Scientist: The target is the U8 snoRNA-decapping enzyme of Mizuhopecten yessoensis: MSETGWGQLAPYENYGRVDDRKEDFLVISYNEATSEKYATHKHASHTMLLARDPRVLWDLYPSRAAILMQMRFDGVIGFPGGLVDPGEDPVEAANREMVEEVGLDLTKHSISKDNHITSFFNARKSLVLHFFGLEVTLGEFCDIERRNLQAPDYGSEVLFYYSIHQDI

The starting nanobody is: EVQLQESGGGLVQAGGSLRLSCAASGRTSSIIGMGWFRQAPGKEREFVAEIILEKGYAYYADSVKGRFTISRDNAKNTVYLQMNSLKPEDTAVYYCAADKSASFFFDYWGQGTQVTVSS

A model of the two together, with the target as the first chain:
Amino acid sequence: MSETGWGQLAPYENYGRVDDRKEDFLVISYNEATSEKYATHKHASHTMLLARDPRVLWDLYPSRAAILMQMRFDGVIGFPGGLVDPGEDPVEAANREMVEEVGLDLTKHSISKDNHITSFFNARKSLVLHFFGLEVTLGEFCDIERRNLQAPDYGSEVLFYYSIHQDI
Amino acid sequence: EVQLQESGGGLVQAGGSLRLSCAASGRTSSIIGMGWFRQAPGKEREFVAEIILEKGYAYYADSVKGRFTISRDNAKNTVYLQMNSLKPEDTAVYYCAADKSASFFFDYWGQGTQVTVSS
């Protein structure tokens, strides 16, 4: 339920799955998250694919940016990504997942440590999460979208995309 | 619709061993990982171990590393938790859990099985 009225959403921490709480996720630096302290923890990497979109909706509202999100058949919305395999670092996993799930051409775009936005530690789940951002042109974004929609497993993993304001 | 059935709990002396089993039934093809959580009286439910079913990667809470081993039998849709060198602080209800989305949360839970470690 919104606390602030029509057209406004509750704080974003209320949109996760029912067993996730914002206070369970401690922000940690990439260097700490990849240190020996967390070396044997389960790690996951996710990437926000982003394109700036200068279009103005109804001649009044700039669209600002597009992001790629995935909706699963159970209704969960999230960013492309998944488990960091043993022997793989979070950057390698982010690139692999983007190739596997999105069809990203690594010869044109790749993820490096400079793309890191934040990492989180969840002690109750013994889980380290890594979040990356990758900006491409709007044309490249649309090409990637089109390829993703043609993937054999599209209907089982991804149903549609969102576009949101620049404050992302 | 996934159902999880735990077994193997009980009373054991400190230093002893138990093996828990969890059999999954129903629409199990969507399960990516299975694992165990535990809840002691007055405490929050905490992670114990998980195995990623297809790849076989195992993850453990620090408090159980070296003492507990998770394993799988994919043909039977069953995971096992071998608990060795048990301590009184391992006393808890142990819940089997199954994860449809790798790494983020567990969608399905068993009813729990009591493990009691006496000194």
């Amino acid at each position: 339920m919104s606390e602030t009225g029509w057209g406004q959403l509750a704080p974003y921490e209320n949109y996760g799955r029912v067993d996730d709480r914002k206070e369970d996720f401690l922000v940690i630096s990439y260097n700490e998250a990849t240190s020996e302290k967390y070396a044997t923890h389960k790690h996951a990497s996710h990437t926000m694919l982003l394109a700036r979109d200068p279009r103005v909706l109804w001649d009044l509202y700039p669209s600002r940016a597009a992001i790629l999100m995935q909706m699963r058949f159970d209704g969960v919305i999230g960013f492309p990504g998944g488990l960091v395999d043993p022997g793989e670092d979070p950057v390698e996993a982010a690139n692999r997942e983007m190739v596997e799930e999105v069809g990203l051409d690594l010869t044109k775009h790749s993820i490096s440590k400079d793309n890191h936005i934040t990492s989180f530690f969840n002690a109750r789940k013994s889980l380290v999460l890594h979040f990356f951002g990758l900006e491409v042109t709007l044309g490249e974004f649309c090409d990637i979208e089109r390829r993703n929609l043609q993937a054999p497993d599209y209907g089982s993993e991804v149903l549609f995309y969102y576009s949101i304001h620049q404050d992302i | 619709e996934v159902q999880l059935q735990e077994s193997g709990g009980g009373l054991v002396q400190a230093g002893g061993s138990l093996r828990l089993s969890c059999a999954a039934s129903g629409r199990t093809s969507s399960i990516i990982g299975m694992g165990w959580f535990r809840q002691a009286p007055g405490k929050e439910r905490e992670f114990v171990a998980e195995i990623i079913l297809e790849k076989g990667y195992a993850y453990y809470a620090d408090s159980v590393k070296g003492r507990f081993t998770i394993s799988r039998d994919n043909a039977k849709n069953t995971v096992y938790l071998q608990m060795n060198s048990l301590k009184p602080e391992d006393t808890a209800v142990y819940y089997c859990a199954a994860d449809k989305s790798a790494s983020f949360f567990f969608d399905y839970w068993g009813q729990g099985t009591q493990v009691t470690v006496s000194s």

Numbering each chain sequentially, how does the nanobody sit?

Colleague: Its CDR2 meets the target's Lys42 and the stretch from Leu83 to Pro86, while CDR3 reaches the target's Arg17, His46 and Lys125. In the framework, Glu44 pairs with the target's Arg21 and Arg124, and Phe47 rests on its Lys125 and Ser126. All structures here, and all verdicts on binding, come from computation rather than measurement.

Scientist: The first trial is F106N, in CDR3, where the phenylalanine only grazes the target's Asp19. What happens?

Colleague: Predicted binding is improved. Asn106 hydrogen-bonds to the target's Lys125, and the nanobody's Ala102 and Phe104 gain packing against target Gly82 and Leu127. A polar group probably suits this charged neighbourhood better than an underused ring. This becomes the baseline, the best design so far, against which the next trial is judged.

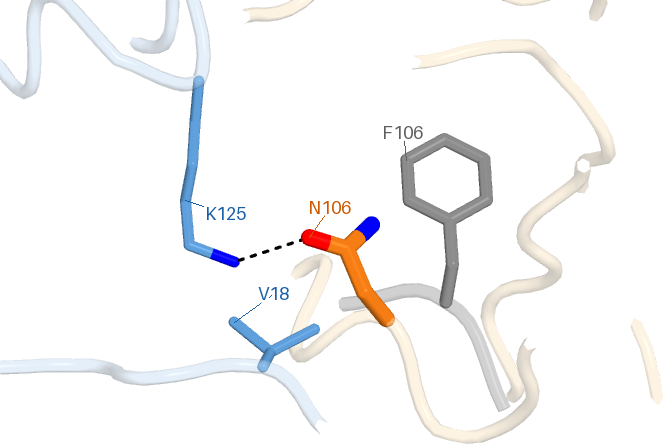
F106N near the target's Val18 and Lys125, with the old side chain gray, the new one orange and target residues blue. Only one of the repeated predictions is pictured each time, with dashes for its possible hydrogen bonds; only those that persist from model to model count as bonds in the text.

Scientist: What about S103D with F105L? The serine brushes the target's His46 and Leu127, the phenylalanine its Asp20 and Lys125.

Colleague: The predicted effect is positive, and both join the baseline. Asp103 forms a salt bridge with target Arg17, and Leu105 settles against Arg17, Phe25 and Lys125. The nanobody's Phe104 gains contact with Ala44 but loses its backbone hydrogen bond to Lys125. Charge pairing and closer packing could each help; their shares cannot be separated.

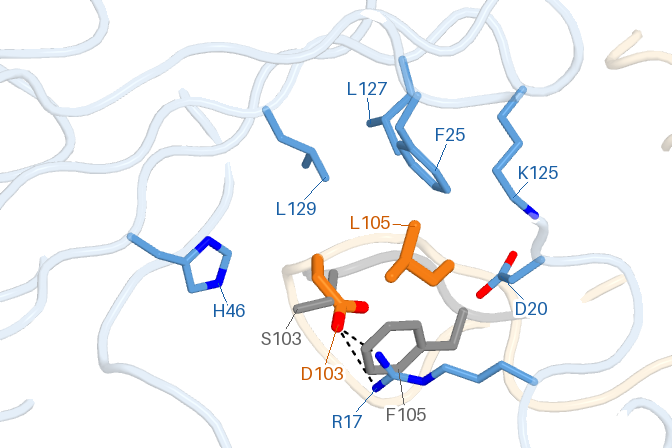
S103D and F105L, with target residues including Arg17, Phe25 and Lys125.

Scientist: In CDR2, Tyr57 lies against the target's Leu83, Asp85 and Pro86. How does Y57G fare?

Colleague: It brings a large predicted loss. Glycine makes no lasting contact and the pose shifts, costing framework Glu44 its salt bridge to target Arg124. The ring probably helps hold the nanobody in position.

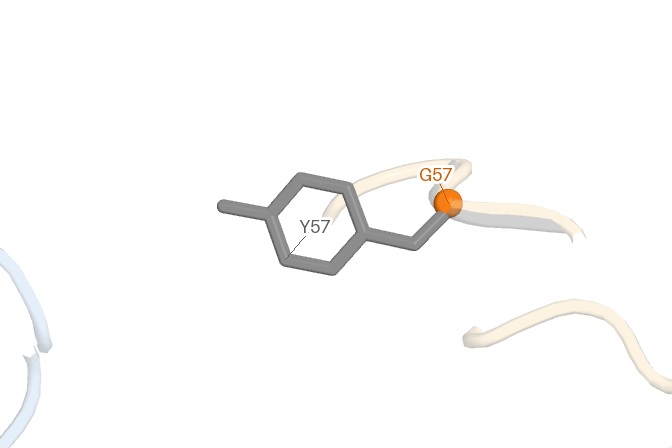
Y57G, with the old binder laid onto the new pose and no target residue close enough to draw.

Scientist: And Y57S with Y59F? Tyr59, also in CDR2, rests on the target's His41 and Lys42.

Colleague: Predicted affinity is lower. Ser57 has no stable partner, and the pose shifts in much the same way. Phe59 moves onto the target's Leu83 and Asp85, perhaps partly filling the vacated space, though neither mutation is isolated.

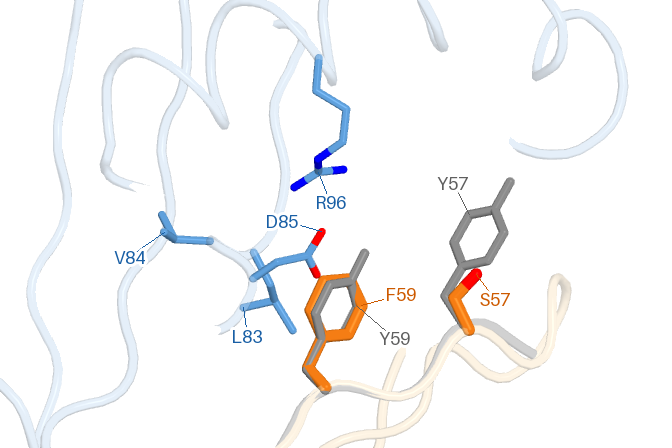
Y57S and Y59F near the target's Leu83 and Asp85, with the old binder laid onto the new pose.

Scientist: Take E50D with Y57R. Glu50, in CDR2, forms a salt bridge with target Lys42, and Tyr57 covers the Leu83 patch.

Colleague: That design is predicted to bind much more weakly. Asp50 still pairs with Lys42 and Arg57 pairs with the target's Asp85, but in a different pose. Salt bridges apparently do not replace the ring's packing, although the shorter acid may share the blame.

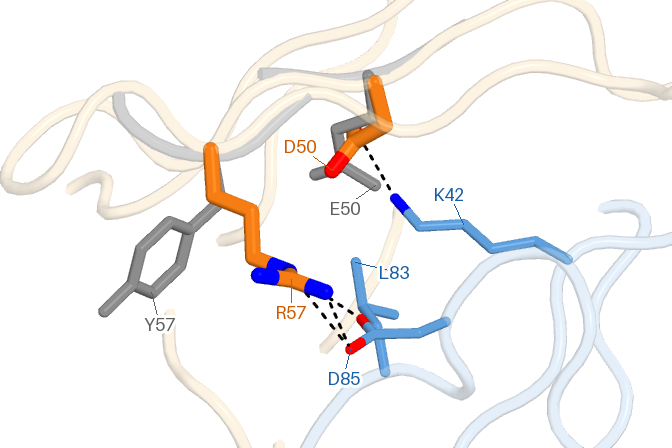
E50D and Y57R near the target's Lys42, Leu83 and Asp85, with the old binder laid onto the new pose.

Scientist: Ser101 in CDR3 hydrogen-bonds to the target's Arg17 and Arg72. What does S101D do?

Colleague: Predicted binding is essentially unchanged, so the serine stays. Aspartate forms salt bridges with both arginines, but the cost of stripping water from its charge may cancel the benefit.

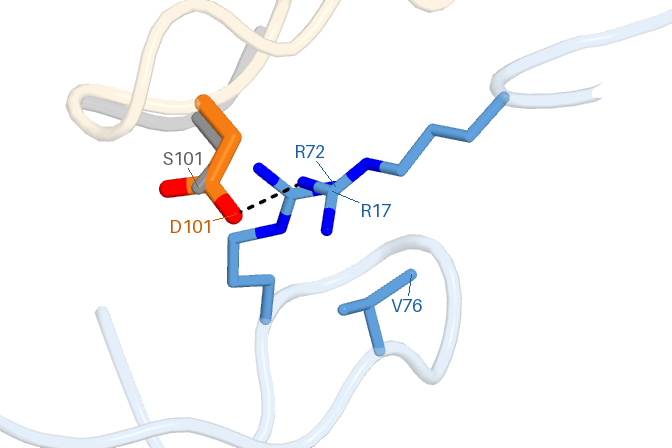
S101D beside the target's Arg17 and Arg72.

Scientist: Its neighbour Ala102 sits against target Gly82. What about A102T?

Colleague: The predicted effect is negative. Threonine keeps that contact and adds a hydrogen bond to the backbone of target Gly81, so the contacts do not explain the result.

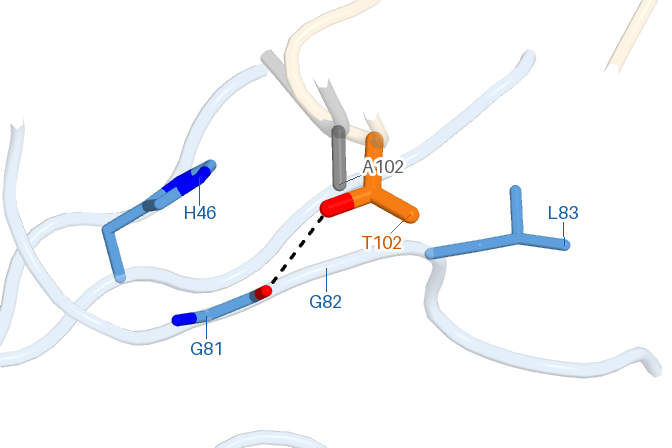
A102T beside the target's Gly81 and Gly82.

Scientist: Now S29F with D107E. Ser29 in CDR1 has no regular partner, while Asp107 in CDR3 pairs with target Arg17.

Colleague: Predicted binding is reduced. Phe29 merely skims the target's Phe73, and Glu107 gives up the salt bridge and approaches the target's Asp74. Repulsion between the acids is plausible, but the phenylalanine may contribute too.

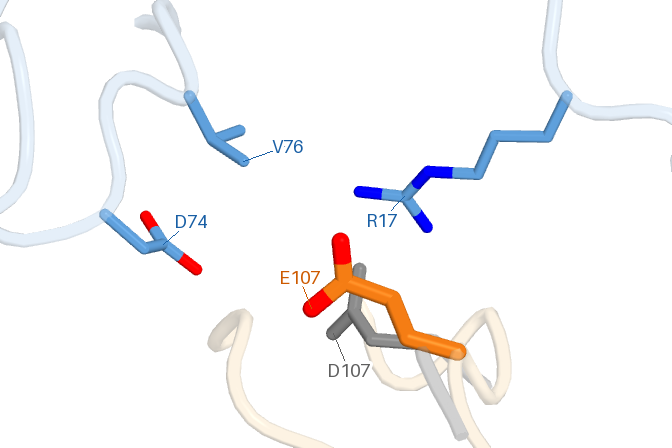
D107E with the target's Arg17 and Asp74.

Scientist: What if Y59H replaces the tyrosine lying on the target's His41 and Lys42?

Colleague: Predicted affinity is far lower, and the nanobody cannot be placed with confidence. A smaller, more polar ring may cover that surface poorly.

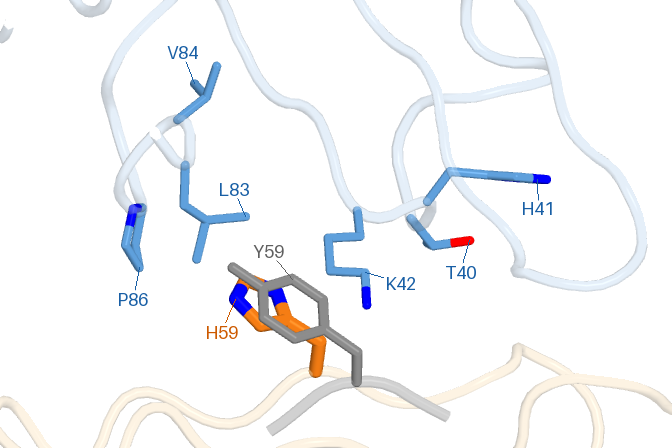
Y59H near the target's His41 and Lys42.

Scientist: Phe104 in CDR3 nestles among the target's Lys42, Ala44, Leu83 and Leu127. How does F104Y do?

Colleague: The predicted loss is large. Tyrosine keeps Lys42 and Leu127 and makes a backbone hydrogen bond to target Lys125, but leaves Ala44 and Leu83. This mostly nonpolar pocket probably accommodates a hydroxyl badly.

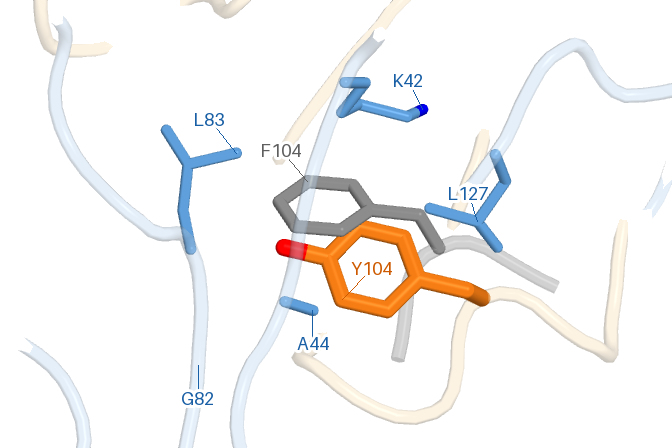
F104Y among the target's Lys42, Ala44, Leu83 and Leu127.

Scientist: And Y59V, in place of the ring against target His41 and Lys42?

Colleague: Predicted binding is sharply reduced, with no reliable pose. Valine is nonpolar, but presumably too short to span that surface.

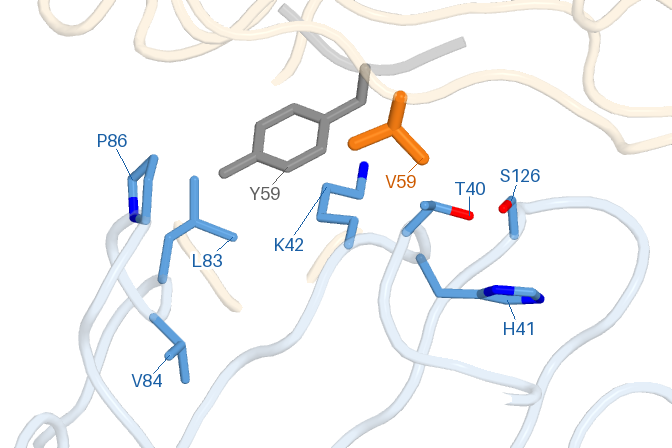
Y59V near the target's His41 and Lys42.

Scientist: Y59Q puts a longer, polar side chain at that same contact. What follows?

Colleague: It is predicted to bind far more weakly, and its placement is uncertain. A flexible amide seems a poor substitute for a broad ring.

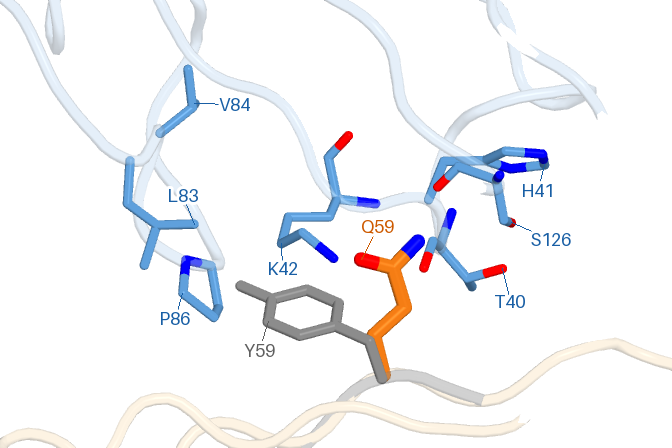
Y59Q near the target's His41 and Lys42, with the variant laid onto the earlier design's pose.

Scientist: What about Y57L with A102T? Tyr57 covers the target's Leu83, Asp85 and Pro86, and Ala102 touches its Gly82.

Colleague: Predicted affinity is about the same, and the baseline stands. Leu57 retains only Pro86. Thr102 stays on Gly82 and hydrogen-bonds to the target's His46, Arg72 and Gly81 backbone. Since A102T alone gave a predicted loss, leucine may compensate, or let the threonine sit better.

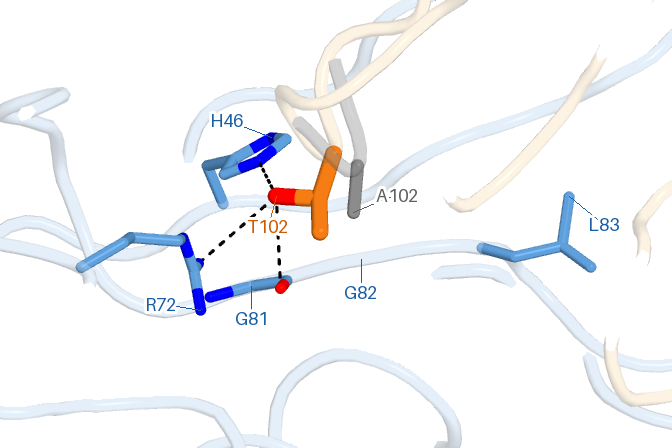
A102T with the target's His46, Arg72, Gly81 and Gly82.

Scientist: How does Y59N fare, with a short amide where tyrosine meets target His41 and Lys42?

Colleague: The predicted effect is strongly negative, and no dependable pose emerges. As with histidine, valine and glutamine, losing the large aromatic face is the likely cause.

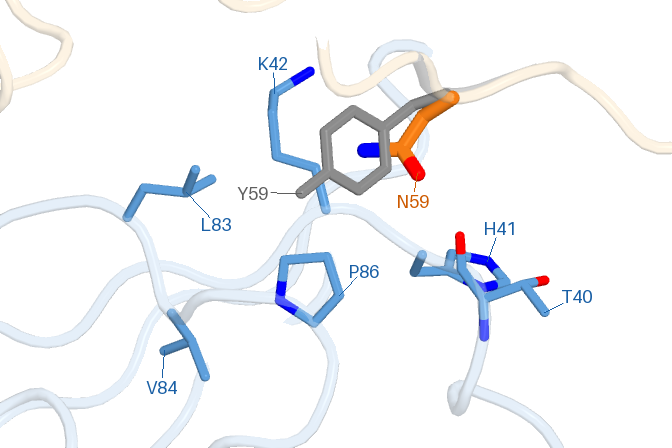
Y59N near the target's His41 and Lys42, with the variant laid onto the earlier design's pose.

Scientist: Consider Y59F with F104V. Both original rings touch target Lys42, with Tyr59 also on His41 and Phe104 on Ala44, Leu83 and Leu127.

Colleague: Predicted affinity is much lower. Phe59 keeps the tyrosine's contacts and adds Leu83, whereas Val104 makes no consistent contact. The emptied pocket is the likelier cause, though neither mutation is tested alone.

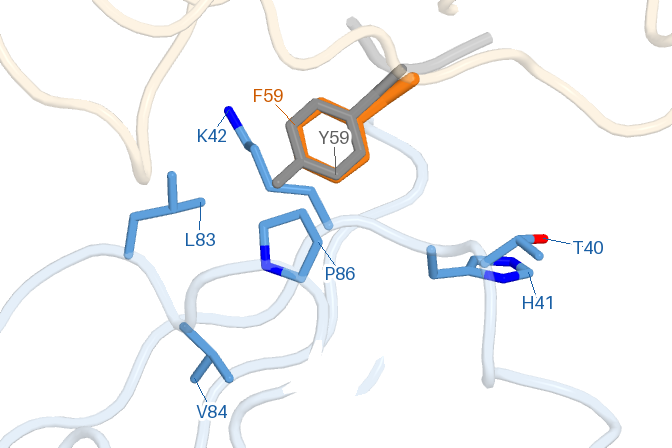
Y59F near the target's His41, Lys42 and Leu83.

Scientist: Lys100 in CDR3 lies against the target's Asp74 and forms a salt bridge with it. What does K100V do?

Colleague: It gives a predicted gain and is kept. The salt bridge goes, but the Val100 backbone hydrogen-bonds to target Arg72. The nanobody's Leu105 gains a backbone hydrogen bond to Lys125, while its Arg45 loses one to Arg124. Valine may favor a better loop shape, or remove an unwelcome positive charge near the target's arginines.

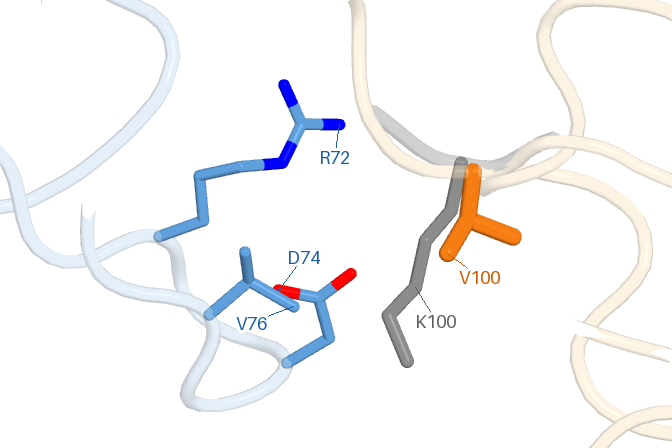
K100V near the target's Arg72 and Asp74.

Scientist: Which design comes out best overall?

Colleague: The one carrying K100V, S103D, F105L and F106N, all in CDR3. It is predicted to bind far more tightly than the start, with a confidently modelled interface.

Its sequence is: EVQLQESGGGLVQAGGSLRLSCAASGRTSSIIGMGWFRQAPGKEREFVAEIILEKGYAYYADSVKGRFTISRDNAKNTVYLQMNSLKPEDTAVYYCAADVSADFLNDYWGQGTQVTVSS

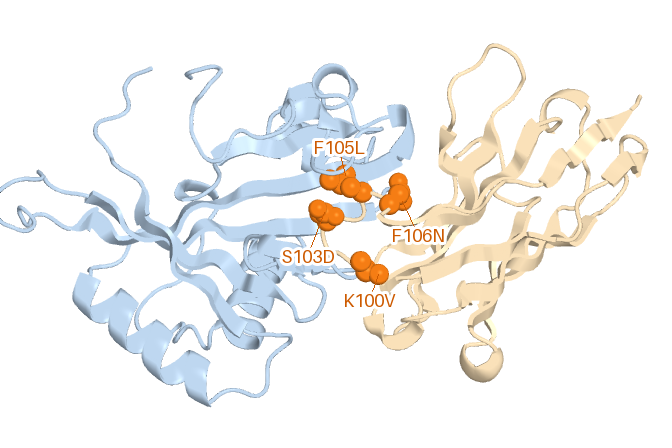
The final complex, with the target pale blue, the binder pale orange and the changed side chains as orange spheres.

Scientist: So what does this target want from a binder?

Colleague: The predictions favor phenylalanine at nanobody position 104, in the pocket by the target's Ala44, Leu83 and Leu127, and tyrosine at 59, against its His41 and Lys42. Position 57 favors a sizeable side chain packing on target Pro86: tyrosine, or possibly leucine.

They also favor aspartates at nanobody positions 103 and 107, facing target Arg17, with valine at 100, leucine at 105 and asparagine at 106, the latter two meeting target Lys125. The nanobody's Glu44, Phe47 and Glu50 keep their hold on the target's Arg124, Lys125 and Lys42 respectively.

They disfavor tiny residues at nanobody position 57, smaller replacements for the rings at 59 and 104, a hydroxyl at 104, and probably a longer acid at 107. An extra salt bridge or hydrogen bond does not by itself guarantee a predicted gain.